The target is glycine cleavage system H protein from bacteria.

Target sequence: MPDPKDLKFTESHEWISPDGTVGISDHAQKEITDVVFVELPAQGTELARGKEAATIESVKAAFPIYAPCSGKVSAVNGQVNADPAVVNRSPYGEGWLFKIAMSDPRERDGLMTHGQYQEFLLSEAKH

Starting nanobody, numbered sequentially along the chain: QVQLQESGGGLVQAGGSLRLSCAASGRTFSIKVMGWFRKAPGKEREFVAAISSSTGRIYYADSVKGRFAFSRDNAKNTVYLQMNSLKPEDTAVYYCVAEAPPSDSDPNGPFKRYWGQGTQVTVSS

Structure prediction before any mutation:
């Protein structure tokens, strides 16, 4: 599927692209299992980095999704509401969740690259 | 708007069956996902079953798989939950849920989630 080389990652398994698109990693969707409902933020909502912005509900449990960067929600992916399984099938592509018009793009620079994220996953016994 | 009304709850002995119904009214053409959750006293709300309107795929929680069957009657705008081999652990208030796109007056708003009022299911041992 997509090459995540341009993505930045959080320790809570969110990714953010250069244009502010946010989703969850392939690792995260495997841990969450079948996604059945997604609660996305309203467009125009102001987000603070590290605060809950969305919720994914799976057959297993509800999982909070934290904003990787501060800014205003500029778009949401209604396809994940219409077909939540797209999060499982295409976590880096069609399964994106929302977009942030980042208020401070330097926050993204502080996040993990894909390579650093892969090292982070190896160092975690379970996450 | 969408309104949901559950029915079919009640008291049943372990091993018995119940069929829950959820009738949708209002802007039913906009509904994209329908499902069931349940809430037992002292426990968090728990996913039970859902159907994706885009794929038709039906999902079940592991605790009910093989015992519960979700179905839909599009002509009646109604979904059903057939509950067989009921156990005391299935005792809960069962809620119907539906998700629909934002209204035309707020097209950039979040998907709206609608809940029924709930129907009590009590399974005695």
């Amino acid at each position: 599927m997509p090459d995540p080389k341009d993505l930045k990652f959080t320790e809570s398994h969110e990714w953010i692209s250069p244009d502010g698109t946010v989703g969850i990693s392939d690792h995260a969707q495997k841990e969450i299992t079948d996604v059945v409902f997604v609660e996305l933020p309203a467009q125009g909502t102001e987000l603070a980095r590290g605060k809950e912005a969305a919720t994914i509900e799976s057959v297993k449990a509800a999982f909070p999704i934290y904003a990787p960067c501060s800014g205003k929600v500029s778009a949401v992916n209604g396809q994940v509401n219409a077909d939540p399984a797209v999060v499982n099938r295409s976590p880096y592509g069609e399964g994106w969740l929302f977009k942030i018009a980042m208020s401070d793009p330097r926050e993204r620079d502080g996040l993990m690259t894909h390579g650093q994220y892969q090292e982070f996953l190896l160092s975690e016994a379970k996450h | 708007q969408v309104q949901l009304q559950e029915s079919g709850g009640g008291l049943v002995q372990a091993g018995g069956s119940l069929r829950l119904s959820c009738a949708a009214s209002g802007r039913t053409f906009s509904i994209k996902v329908m499902g069931w959750f349940r809430k037992a006293p002292g426990k968090e709300r728990e996913f039970v079953a859902a159907i994706s309107s885009s794929t038709g795929r039906i999902y079940y929680a592991d605790s009910v798989k093989g015992r519960f069957a979700f179905s839909r009657d599009n002509a009646k705008n109604t979904v059903y939950l057939q509950m067989n081999s009921l156990k005391p652990e299935d005792t809960a208030v069962y809620y119907c849920v539906a998700e629909a796109p934002p209204s035309d007056s707020d097209p950039n708003g979040p998907f709206k989630r609608y809940w029924g009022q709930g129907t009590q299911v009590t399974v005695s041992s």

All structures and binding effects here are computer predictions rather than measurements.

## Mutant 1: R113→Y

The predicted call on R113→Y: weaker binding than the starting design, our first template. In CDR3, the binder's R113 lies against target F37 and forms a salt bridge with target E57. Tyrosine has no charge to pair with E57, which may be the cost here, but the mutant cannot be placed reliably on the target.

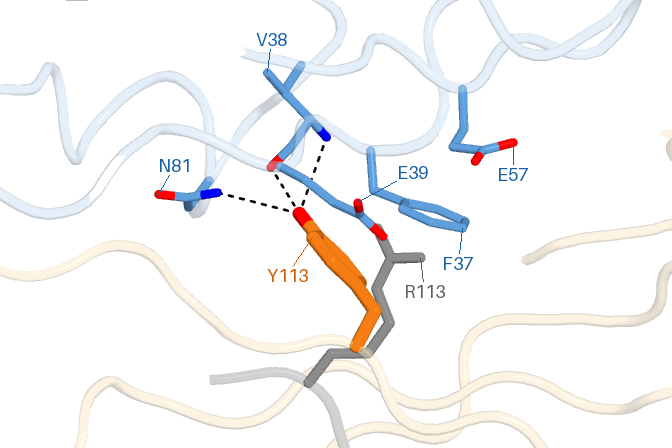
R113→Y near target F37, E57 and N81, with the old side chain in gray, the new one in orange and target residues in blue. These views use one predicted model apiece and draw its polar contacts as dashes; some don't hold up in repeat predictions, and the text doesn't count them.

## Mutant 2: K32→R, T55→G, P110→N

Next come K32→R, T55→G and P110→N, which together are predicted to bind more weakly than the template. K32 in CDR1 touches target A82, P110 in CDR3 touches target A42, and T55 in CDR2 has no steady partner. Adding glycine and removing proline could loosen the loops, but with no dependable model of the complex, the cause stays open.

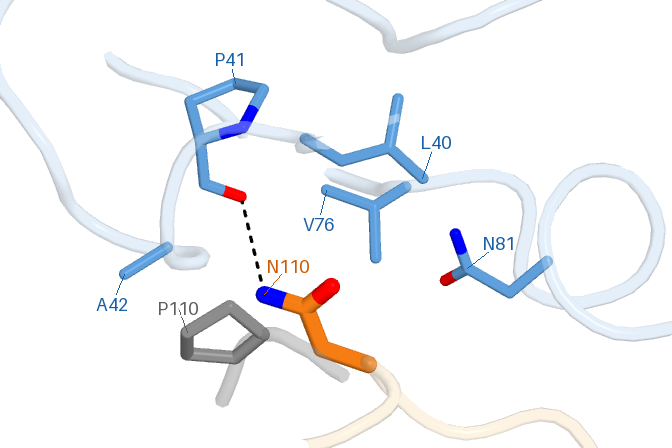
P110→N beside target L40, P41, A42, V76 and N81.

## Mutant 3: S54→R, F111→Y, R113→H

The mutant with S54→R, F111→Y and R113→H behaves as a poorer binder in the predictions. In the template, S54 in CDR2 meets target D83, F111 in CDR3 rests on target G78 and N81, and R113 pairs with target E57. Histidine is shorter than arginine and mostly neutral, so it would probably lose that pairing. The mutant's position is uncertain, and no single edit can be blamed.

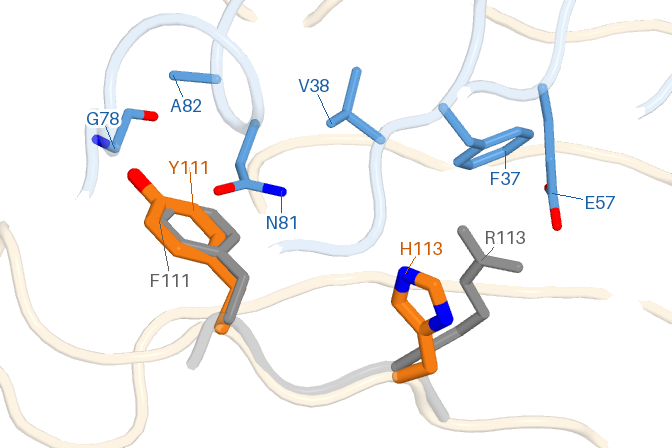
R113→H and F111→Y laid onto the template's pose, near target F37, E57, G78 and N81.

## Mutant 4: S52→I

With S52→I in place, the binder plausibly binds better, according to the model. The small, polar S52 in CDR2 only grazes target D83, while isoleucine reaches target P84, whose nonpolar ring likely suits a hydrocarbon neighbor. Elsewhere, binder D62 gains a backbone-to-backbone hydrogen bond with target V59, and binder P110 leaves target A42. This mutant becomes the template.

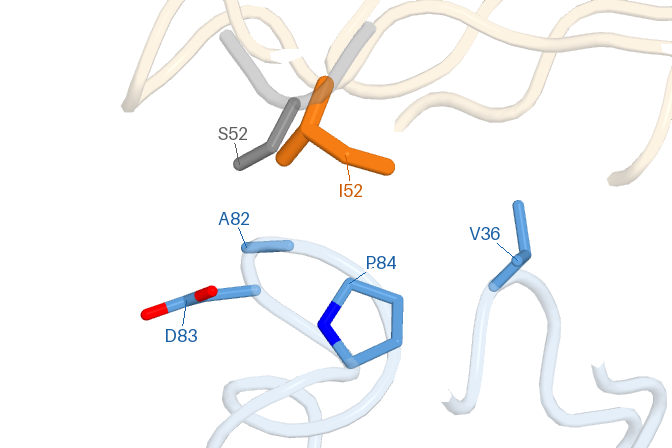
S52→I beside target V36, A82, D83 and P84.

## Mutant 5: P107→S

For P107→S, the predicted call is no real difference. P107 in CDR3 has no steady contact, and serine just brushes target G78. Nearby, binder P110 picks up target L40 and binder F111 gains a backbone hydrogen bond to target N81, apparently with little net effect. The template keeps its proline.

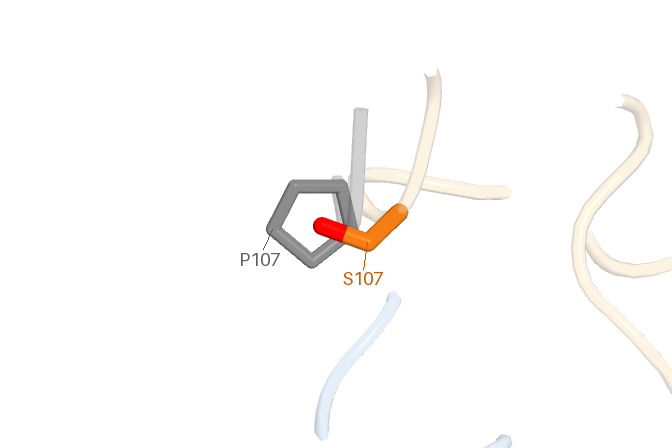
P107→S, with no target residue close enough to be drawn.

## Mutant 6: V33→I, F111→Y, R113→Y

Combining V33→I, F111→Y and R113→Y gives weaker predicted binding than the template. In CDR1, I33 keeps valine's contacts with target F37 and P84. Y111 holds on to target N81 but loses G78 and A82, while Y113 trades the E57 salt bridge for a hydrogen bond to the backbone of target V38.

Binder V97 and E99 also come off target F37, with E99 moving to N81. Poorer coverage of that aromatic ring may contribute, though the edits cannot be separated.

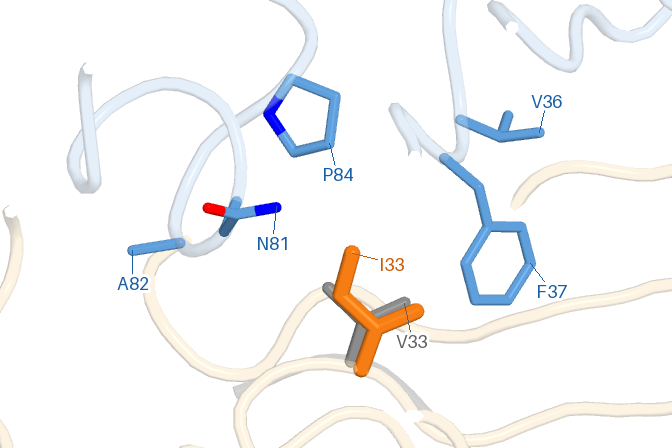
V33→I among target V36, F37, N81, A82 and P84.

## Mutant 7: R113→Y

On the template carrying I52, R113→Y behaves as a much poorer binder in the model. The arginine again starts out against target F37 and E57, and the tyrosine mutant again has no trustworthy pose. Isoleucine at 52 does not appear to make up for the change.

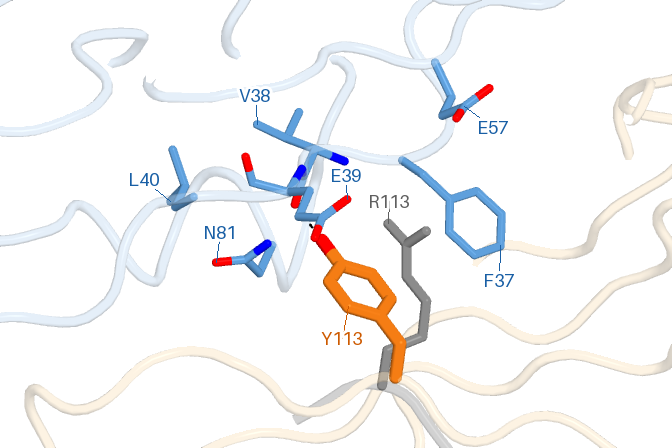
R113→Y near target F37, V38, E39, L40, E57 and N81.

## Mutant 8: I52→L

With I52→L, the binder is expected to bind less well. Both side chains touch target P84, so the contacts do not explain the drop. Isoleucine branches closer to the backbone than leucine, and that shape may fit this part of CDR2 better. I52 stays.

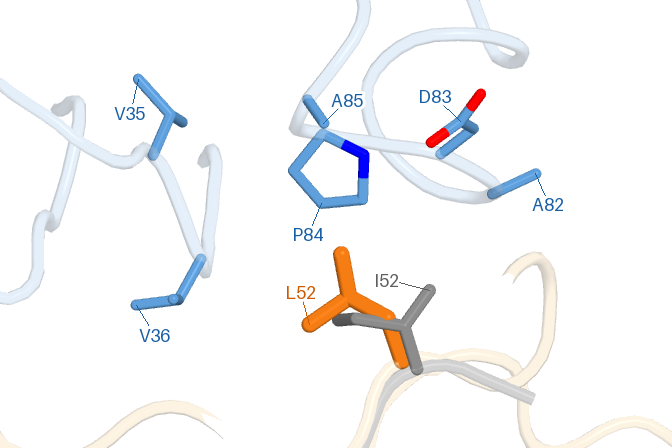
I52→L near target V36, A82, D83 and P84.

## Mutant 9: V33→I

The predicted call on V33→I alone: better. Binder residue 33 touches target F37 and P84 both before and after, so no new partner accounts for the gain. Isoleucine's extra carbon may fill the space by these two nonpolar rings more snugly. The template now carries I33 and I52.

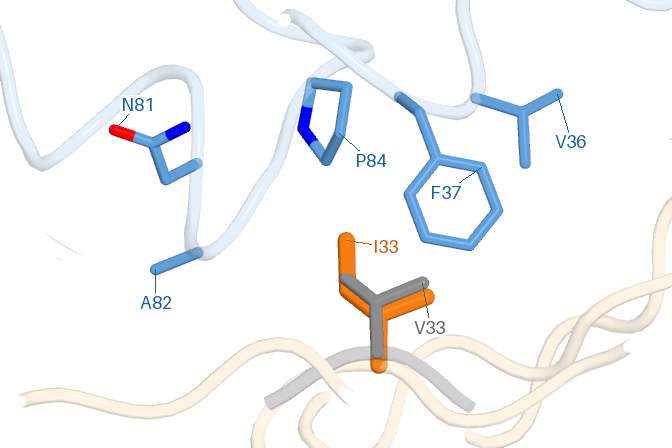
V33→I among target V36, F37, N81, A82 and P84.

## Mutant 10: E99→T, F111→Y, R113→Y

This binder carries E99→T, F111→Y and R113→Y, and is predicted to bind far more weakly than the template. In CDR3, T99 keeps glutamate's contact with target F37 and adds a hydrogen bond to the target's N81 backbone. Y111 loses target A82, while binder I52 registers a contact with target P84.

Y113 gives up target F37 and E57, leans on E39, and hydrogen-bonds to N81 and the backbone of V38 and E39. The new hydrogen bonds apparently do not repay the losses, though no one edit can be singled out.

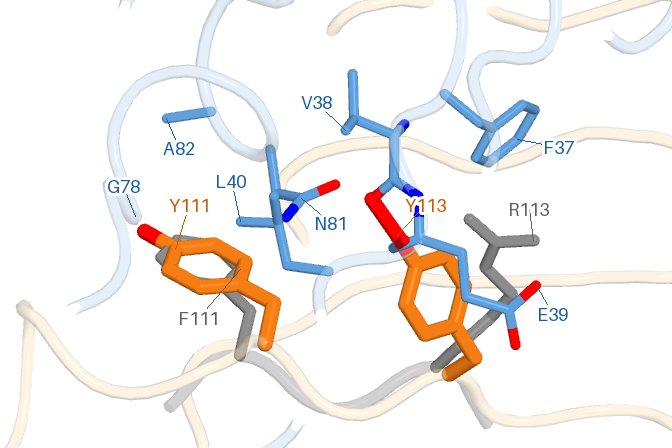
R113→Y and F111→Y near target F37, V38, E39, G78, N81 and A82.

## Mutant 11: R113→Y

On the template carrying I33 and I52, R113→Y behaves as a far weaker binder in the predictions. The tyrosine sits against target E39 and hydrogen-bonds to N81 and the V38 backbone, but loses both F37 and the E57 salt bridge. Binder E99 also shifts from target F37 to N81, and binder F111 loses target A82. Uncovering F37 while giving up a charge pair is a plausible reason.

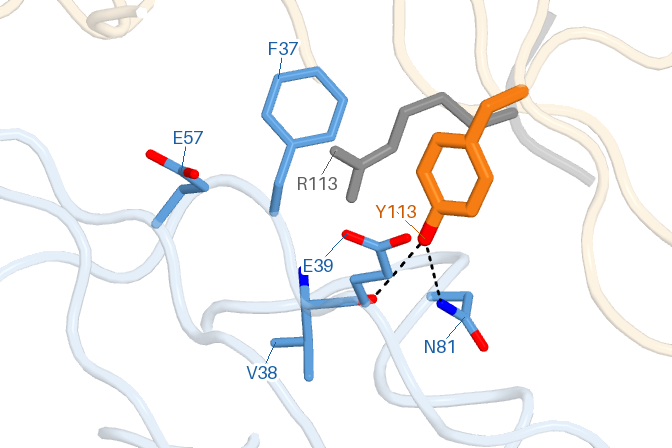
R113→Y near target F37, V38, E39, E57 and N81.

## Mutant 12: R57→H

With R57→H in place, predicted binding is about the same. R57 in CDR2 forms a salt bridge with D34, in a target loop, whereas histidine makes no steady contact. The bridge seems to be worth little, as is common when water competes for both charges. The template is unchanged.

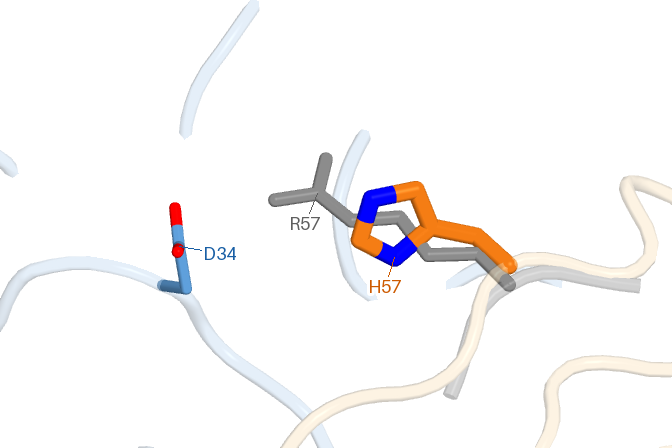
R57→H near target D34.

## Mutant 13: E99→T, P102→L, R113→Y

For E99→T, P102→L and R113→Y, the predicted call is better binding. T99 stays on target F37 and hydrogen-bonds to the N81 backbone. Y113 loses the E57 salt bridge but lies along target F37, V38, E39 and N81, with hydrogen bonds to N81 and the backbone of V38 and L40. Residue 102, also in CDR3, has no steady contact as either proline or leucine.

The surroundings shift too. Binder I33 moves from target F37 to N81, P110 reaches target Q43, and framework W115 settles against target F37. Framework F47 loses target F37 and V59.

R113→Y alone is predicted to hurt, so its companions matter. A smaller, neutral residue at 99 may accommodate the tyrosine, and L102 may reshape the loop. Yet mutant 10 also has T99 and Y113, with Y111 and P102, so that pair is no guarantee. All three edits enter the template together.

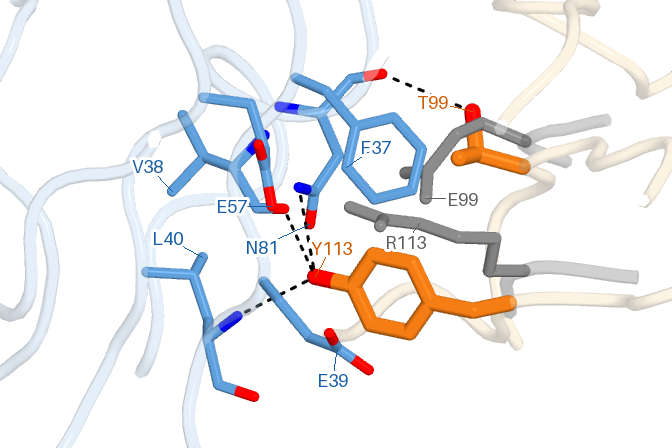
R113→Y and E99→T near target F37, V38, E39, L40, E57 and N81.

## Mutant 14: N108→T

Next is N108→T, predicted to bind about as strongly as the template. Either residue at this CDR3 position forms a backbone-to-backbone hydrogen bond with target G78. That bond does not use the side chain, which likely explains the tolerance. N108 stays.

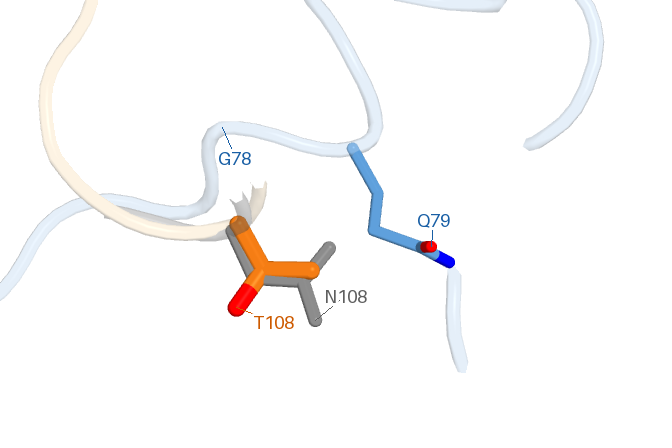
N108→T beside target G78 and Q79.

## Mutant 15: R57→H, F111→Q, Y113→D

The mutant with R57→H, F111→Q and Y113→D behaves as a much weaker binder in the model, and finds no reliable pose. R57 by now only skims target D34, and its edit was neutral earlier, so suspicion falls on the other two. They remove the rings covering target G78, N81 and A82 and the F37 to E39 strand. Aspartate could also be repelled by target E39 and E57.

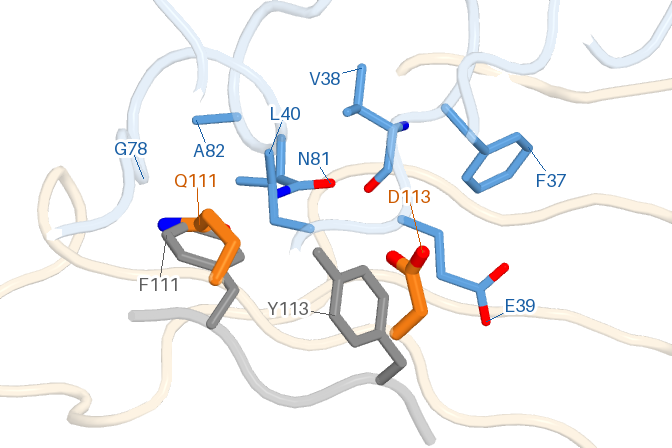
Y113→D and F111→Q near target F37, V38, E39, G78, N81 and A82.

## Mutant 16: Y59→V

With Y59→V in place, the binder is expected to bind much as before. Y59 in CDR2 spans target D34, V36 and V59, while valine reaches only V36. Binder D62 gains side contact with target V59, Y113 loses its packing against target V38, and W115 leaves target F37. The tyrosine's wider reach seems dispensable, but the edit brings no gain and is not kept.

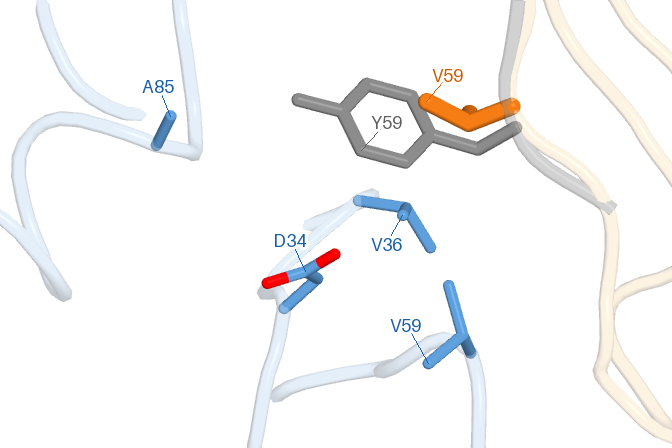
Y59→V near target D34, V36, V59 and A85.

## What the target wants

The best design overall is mutant 13, which carries V33→I, S52→I, E99→T, P102→L and R113→Y. It is predicted to bind far better than the start, with a confidently modelled interface.

Final sequence: QVQLQESGGGLVQAGGSLRLSCAASGRTFSIKIMGWFRKAPGKEREFVAAIISSTGRIYYADSVKGRFAFSRDNAKNTVYLQMNSLKPEDTAVYYCVATAPLSDSDPNGPFKYYWGQGTQVTVSS

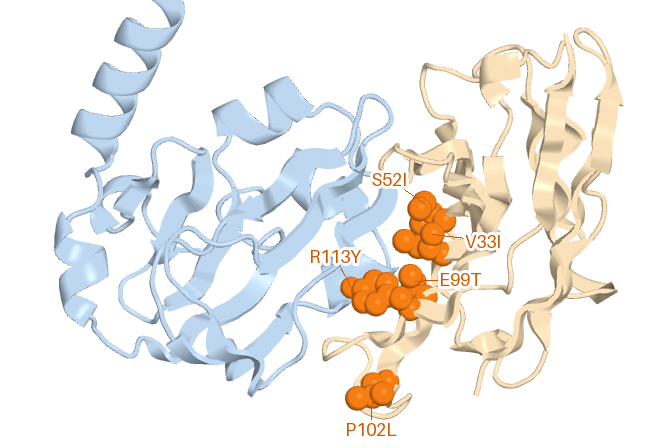
The final complex, with the target in pale blue, the binder in pale orange and the side chains that differ from the start as orange spheres.

The predictions favor covering target F37 with aromatic and other uncharged side chains, here the binder's F37, V97, T99, Y113 and W115. Near target P84, they favor isoleucine at binder positions 33 and 52, although I52 has no steady contact in the final model.

The other anchor is the target helix bearing G78, N81 and A82. Binder F111 covers it, T99 and Y113 hydrogen-bond to N81, and the backbone of N108 and G109 bonds to G78. The acidic pair E39 and E57 suits a positive partner, supplied in the final model by framework R45.

Binder positions 57, 59, 107 and 108 each tolerate the substitution tried. The predictions argue against leucine at 52 and against tyrosine at 113 as a lone edit, favoring it only alongside both T99 and L102. They also suggest keeping F111 and avoiding histidine or aspartate at 113, though those changes appear only in combination with others.